Designing a minibinder against a DUF5348 domain-containing protein

The target, a DUF5348 domain-containing protein from Eubacteriales: MIRKGYLAYNHRYSRYEIVFSTDETYMLHCGDCFSIYDTDSGHYVPTRIEYDTNWYLIGTSLKTGALVKINM

The starting binder, 76 residues long: QQQQEEEEEEEKEFEKAIQALLAQAKLISPELLEAVELARQTEKLSPEEKKAAIRAFSYIIRRAKEAIEEKKKKKQ

Predicted complex (target, then binder):
């Protein structure tokens, strides 16, 4: 099932999460794959989240507020 | 089917909600303000997606406020 949500940093757990609603989130782990909406192209671009000194995404910028979708 | 009046009302509600979120984010951090501005840049979203964005950003801002309150309370 594919779900849309927004990336946010959760300072309590020092991790990024996908926020689906006011009471539903998914805490991200290294290697989790999802697609991020690129506002310039108007397309979702596949990516993966990793951690090395800091959290980062493969091939794109990691930003709170970015629109994403994940298959779960 | 034309719903000019309904479209205007939905745009007013979205704009009102976004302005409230911007005001709150501005008080919290520049990074959060940029996050809410990003939501505005995706205004090509459907009405349902706009509502979901507002709910998600309201949650994100509330949690950021709670984090700040936790830091303040550590001295108490």
């Amino acid at each position: 099932m594919i779900r849309k949500g927004y990336l946010a940093y959760n300072h309590r757990y020092s991790r990024y999460e996908i926020v689906f609603s006011t009471d539903e989130t998914y805490m991200l782990h290294c290697g989790d794959c999802f697609s991020i909406y690129d506002t310039d192209s108007g397309h979702y671009v596949p990516t993966r989240i990793e951690y090395d000194t800091n959290w980062y995404l493969i091939g794109t910028s990691l930003k709170t507020g970015a629109l994403v979708k994940i298959n779960m | 089917q034309q719903q000019q009046e309904e479209e205007e009302e939905e745009e007013k509600e979205f704009e009102k909600a976004i302005q409230a979120l911007l005001a709150q984010a501005k008080l919290i951090s520049p990074e959060l303000l940029e996050a809410v501005e990003l939501a505005r840049q995706t205004e090509k979203l459907s009405p349902e997606e706009k509502k979901a964005a507002i709910r998600a950003f309201s949650y994100i801002i509330r949690r950021a406020k709670e984090a700040i309150e936790e830091k303040k309370k550590k001295k108490q």

All structures and effects on binding described here came from computation, and none was measured in an experiment.

The site spanned several target strands and their neighboring loops. From the binder's third helix, A53 and F57 lay against target Y6, while A56, Y59 and I60 gathered around target V19. On either side, binder E49 and R63 formed salt bridges with target K4 and E17. The second helix set A35 and L38 against target T64 and G65.

In round 1, L38H in the second helix made predicted binding stronger. The leucine had rested on target G65, whereas the histidine lay against T39 in a target loop. A polar side chain may have suited the surroundings of that threonine better than a purely hydrophobic one. The change was carried forward.

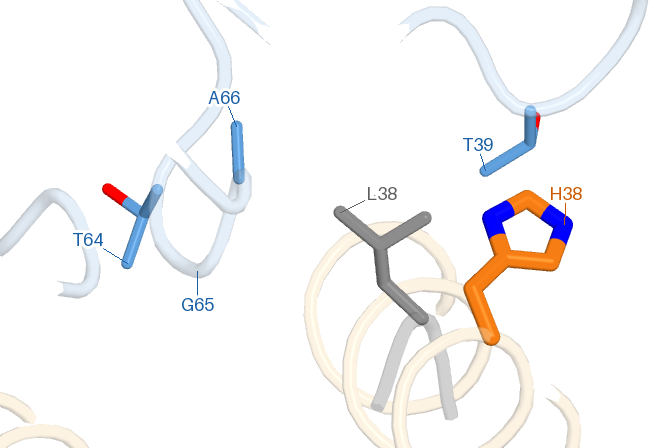
L38H near target T39, T64, G65 and A66, with the old side chain in gray, the new one in orange and target residues in blue. Each close-up shows one of several predicted models, with close polar atoms joined by dashes; a bond that most other predictions lack is treated as absent in the text.

Round 2 combined I54V and A64E in the third helix, and predicted binding became far stronger. Position 54 had no lasting contact with the target before or after. A64 had none either, but the longer glutamate reached target H11, lying against it and forming a hydrogen bond. Elsewhere, binder E31 settled against target T64, and binder K44 and Y59 gained hydrogen bonds to the target's G42 backbone and D23, respectively. The link to H11 was a plausible contributor, although neither change was tested alone. Both were kept.

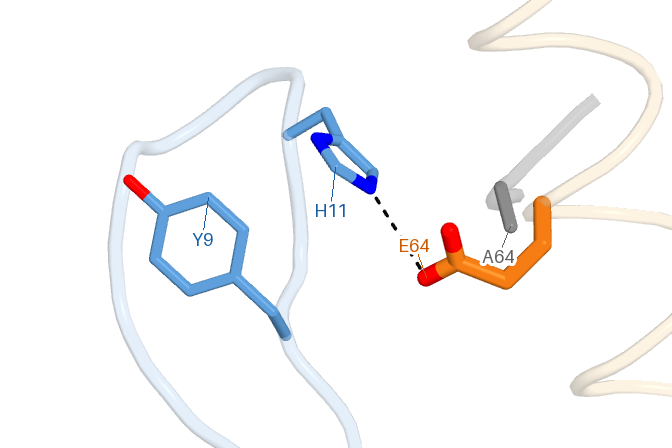
A64E with target Y9 and H11.

Round 3 paired E31P in the second helix with A53D in the third, and was computed to be unfavorable. Binder E31 had touched target K63 and T64 and hydrogen-bonded to the T64 backbone; proline kept only the K63 contact. D53 stayed against target Y6, adding a hydrogen bond to it and a salt bridge to target K4. Meanwhile, binder E49 lost its packing against K4, K44 lost its bond to target G42, and H38 shifted from target T39 to Y37. Proline may have strained the helix, or aspartate may have been costly to strip of water. Neither change was kept.

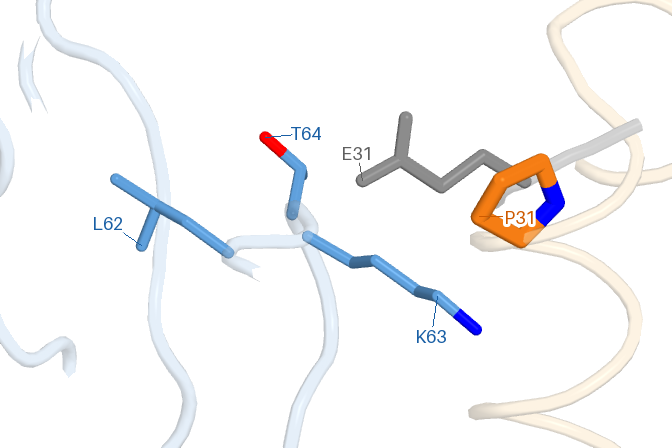
E31P with target L62, K63 and T64.

Round 4 brought R55Q, Y59R and R63S to the third helix, and together they strengthened predicted binding. Q55 nestled against target S21 and T22, which the arginine had only grazed. R59 preserved the tyrosine's contact with target V19, reached T25, and hydrogen-bonded to the T22 backbone in place of D23. S63 gave up a salt bridge to target E17, a hydrogen bond to the Y9 backbone and contact with N10, while binder E31 eased away from target T64. A better fit around the T22 loop may have outweighed these losses, but no single change could be credited. All three entered the best design so far.

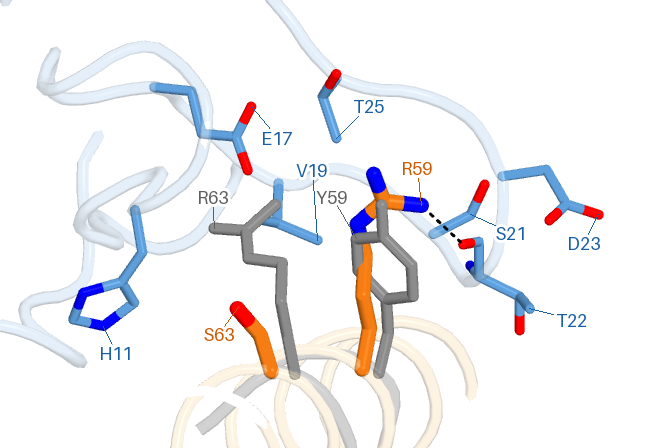
Y59R and R63S with target H11, E17, V19, S21, T22, D23 and T25.

In round 5, A52S left predicted binding about the same. Both alanine and serine at this third-helix position merely brushed target F20, so the added hydroxyl apparently had little to work with. Alanine stayed.

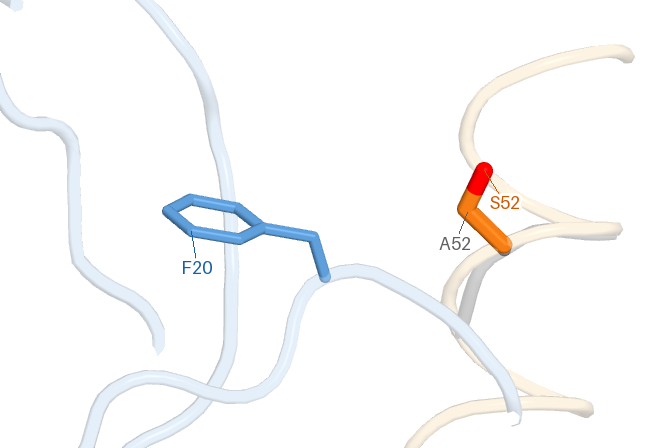
A52S with target F20.

Round 6 tried E31W, and predicted binding was weaker. Tryptophan still lay against target K63, but the glutamate's hydrogen bond to the target T64 backbone was gone. A flexible, negatively charged side chain probably suited this lysine-bearing loop better than a bulky ring. The best design so far retained E31.

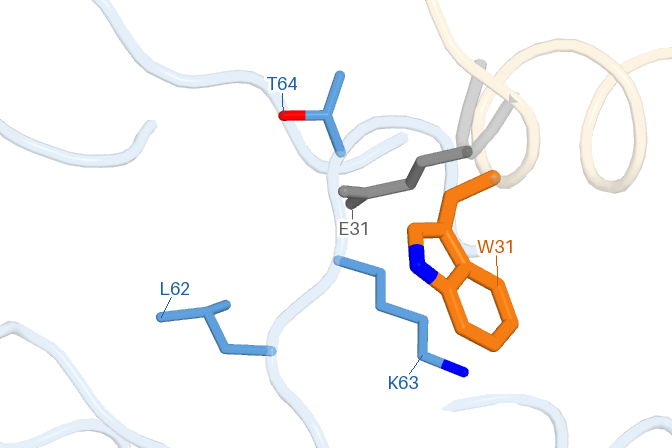
E31W with target L62, K63 and T64.

In round 7, I60T in the third helix was computed to be highly unfavorable. Isoleucine had covered target A8 and V19, a hydrophobic patch on the strands. With threonine, the binder could not be placed reliably on the target, so there were no new contacts to interpret. The smaller, polar side chain presumably failed to cover a patch that helped seat the helix. The change was dropped.

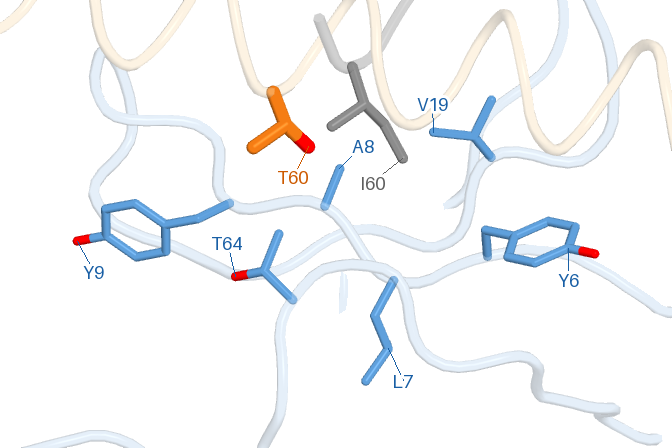
I60T with target Y6, L7, A8, Y9, V19 and T64.

Round 8 made one change in each helix, E6S, A35G and A53G, and predicted binding was far weaker. Binder position 6 had no persistent target contact in either form. A35 and A53 had fitted against target G65 and Y6, respectively, and the glycines scarcely reached those partners. Glycine removes alanine's methyl group and also makes a helix less stable, so both packing and shape may have suffered. All three changes were discarded.

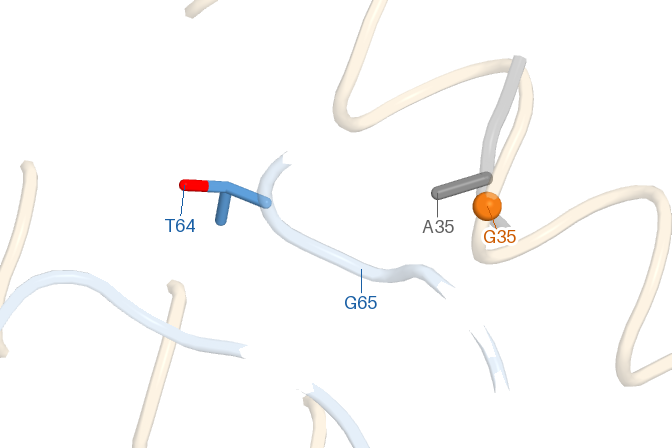
A35G with target T64 and G65.

Round 9, with E11L and E13V in the first helix, was computed to be roughly neutral. Neither position engaged the target steadily, whether charged or hydrophobic, which probably explained the indifference. The glutamates remained.

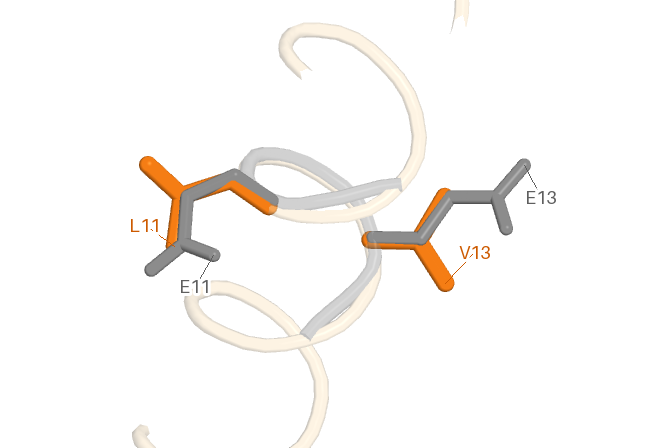
E11L and E13V, with no target residue near enough to be drawn.

In round 10, H38T made little difference to predicted binding. Threonine rested against target T39 as histidine had. This fitted the idea that the position suited a polar side chain without needing a ring. Histidine stayed in the best design so far.

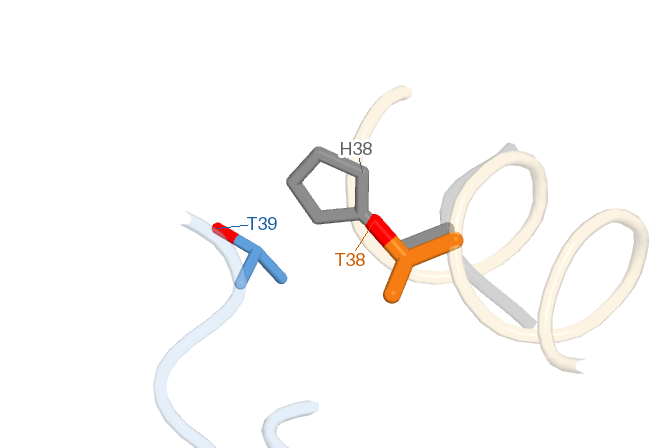
H38T with target T39.

Round 11 combined A20T, H38T and I68L, and predicted binding was again essentially unchanged. Binder positions 20 and 68, in the first and third helices, made no sustained target contact before or after. This time T38 only skimmed target T39, suggesting that close packing there was not essential. None of the changes was adopted.

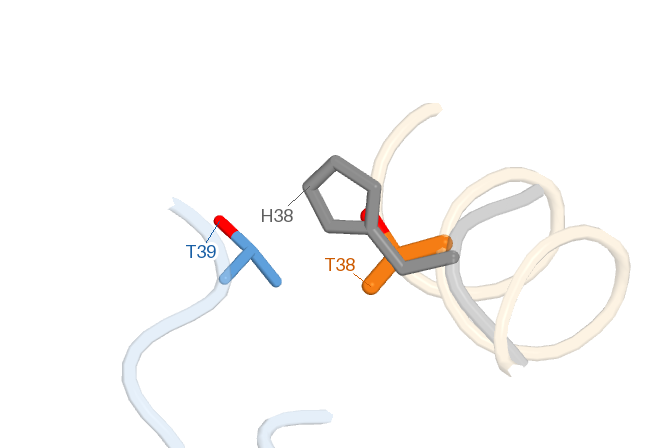
H38T beside target T39.

Round 12 tested K16A, which was computed to be about neutral. Neither lysine nor alanine at this first-helix position held a contact with the target, and the positive charge seemed to matter little. The lysine was retained.

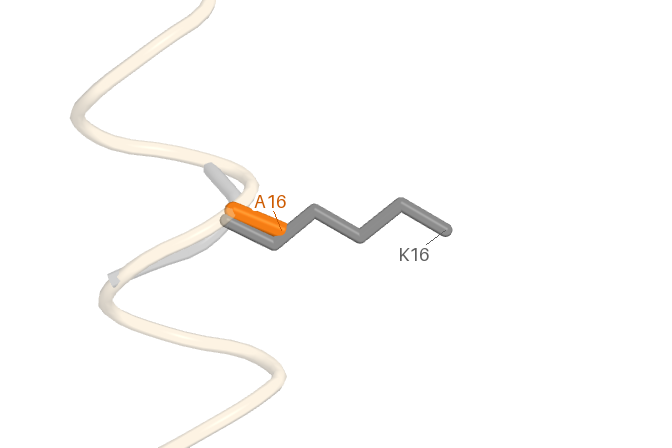
K16A, with no target residue close enough to be shown.

In round 13, E31D and E64N together weakened predicted binding. Each shortened a side chain by one carbon. D31 lost both the contact with target K63 and the hydrogen bond to the T64 backbone, while the uncharged N64 hardly reached target H11 and no longer hydrogen-bonded to it. Reach may have mattered at either position or both. The two glutamates were kept.

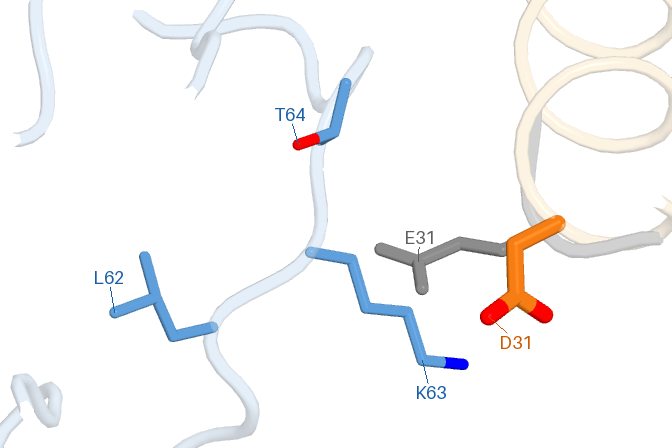
E31D with target L62, K63 and T64.

Round 14 applied A35G and A53G, and predicted binding was far weaker. Once more, close contacts with target G65 and Y6 dwindled to glancing ones. The glycine pair was therefore enough for a large predicted loss without the E6S of round 8, although the share of each glycine remained unknown. Both alanines stayed.

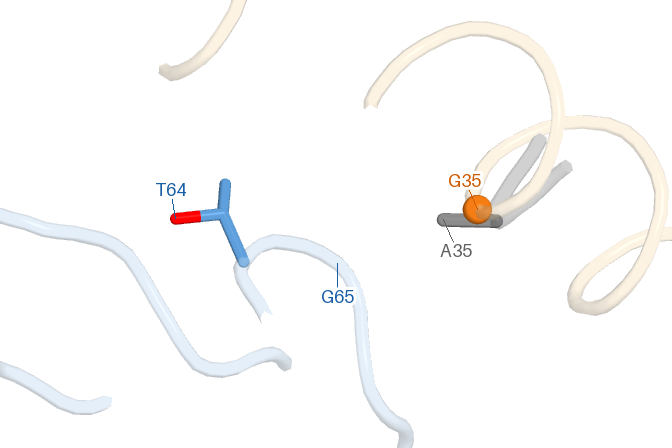
A35G beside target T64 and G65.

Round 15 joined L33A in the second helix to K44D in the following loop, with no appreciable effect on predicted binding. Position 33 had no regular target partner in either form. D44 lost the lysine's hydrogen bond to the target G42 backbone and only grazed target K4, and binder E31 lost its bond to the target T64 backbone. The contacts did not explain why these losses were tolerated, a caution against attributing the value of E31 to its hydrogen bond alone. The changes were not carried forward.

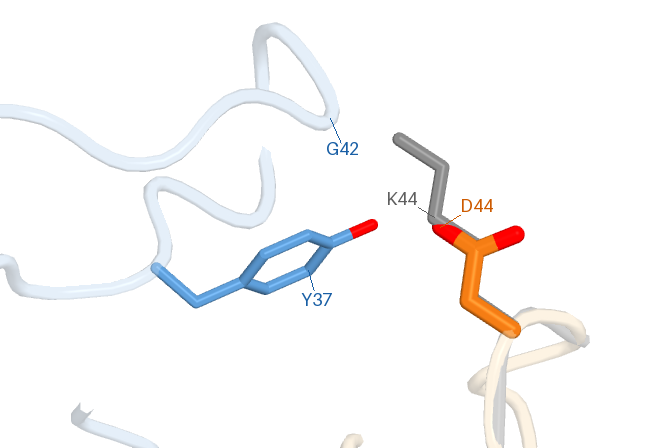
K44D with target Y37 and G42.

In round 16, A35N with R59I was computed to be strongly unfavorable. N35 remained against target G65 and gained a hydrogen bond to the T64 backbone. I59 touched target T22 but lacked the arginine's hydrogen bond to that backbone and its contacts with V19 and T25. Binder E49 and Q55 also lost packing against target K4 and S21, while binder H38 gained contact with target Y37. Asparagine may have crowded a tight spot, or isoleucine may have lacked the length and polarity to replace arginine. Neither was kept.

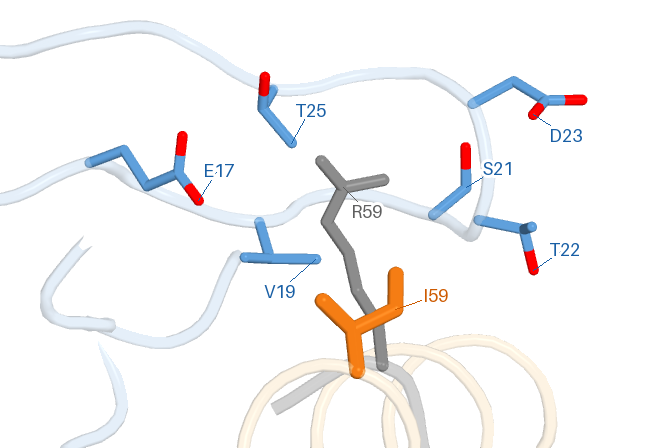
R59I with target E17, V19, S21, T22, D23 and T25.

The best design overall was the one from round 4, carrying L38H, I54V, R55Q, Y59R, R63S and A64E. Its predicted binding was far stronger than that of the start, and its interface was modelled with confidence.

Its sequence: QQQQEEEEEEEKEFEKAIQALLAQAKLISPELLEAVEHARQTEKLSPEEKKAAVQAFSRIIRSEKEAIEEKKKKKQ

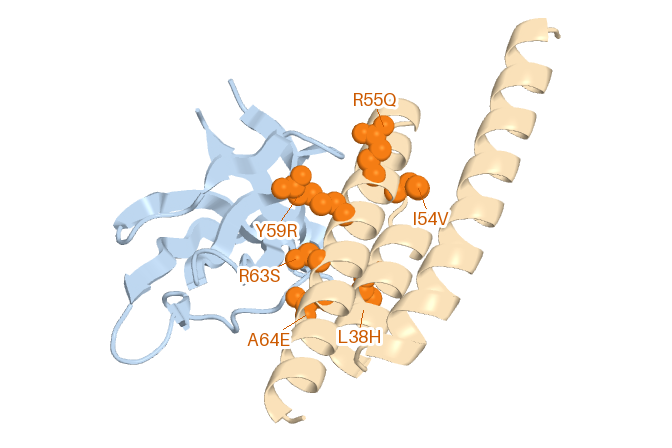
The whole final complex, with the target in pale blue, the binder in pale orange and side chains that differ from the start as orange spheres.

Against this target, the predictions favored a hydrophobic helix face, with binder A53, A56, F57 and I60 covering target Y6, A8 and V19. The clearest evidence was for a substantial nonpolar side chain at 60; A56 and F57 were never varied. Alanines at 35 and 53 suited the close approach to target G65 and Y6, and every variant that replaced either fared worse, though always with other changes present.

Around that center, the predictions favored polar side chains on the binder: histidine or threonine at 38 near target T39, and glutamate at 31 beside target K63. Combined changes also supported glutamate at 64 reaching target H11, and glutamine at 55 with arginine at 59 around target T22. The predictions argued against threonine at 60, paired glycines at 35 and 53, tryptophan at 31, and shortening both glutamates at 31 and 64. Changes confined to positions away from the interface brought no predicted gain, and extra hydrogen bonds or salt bridges did not guarantee one.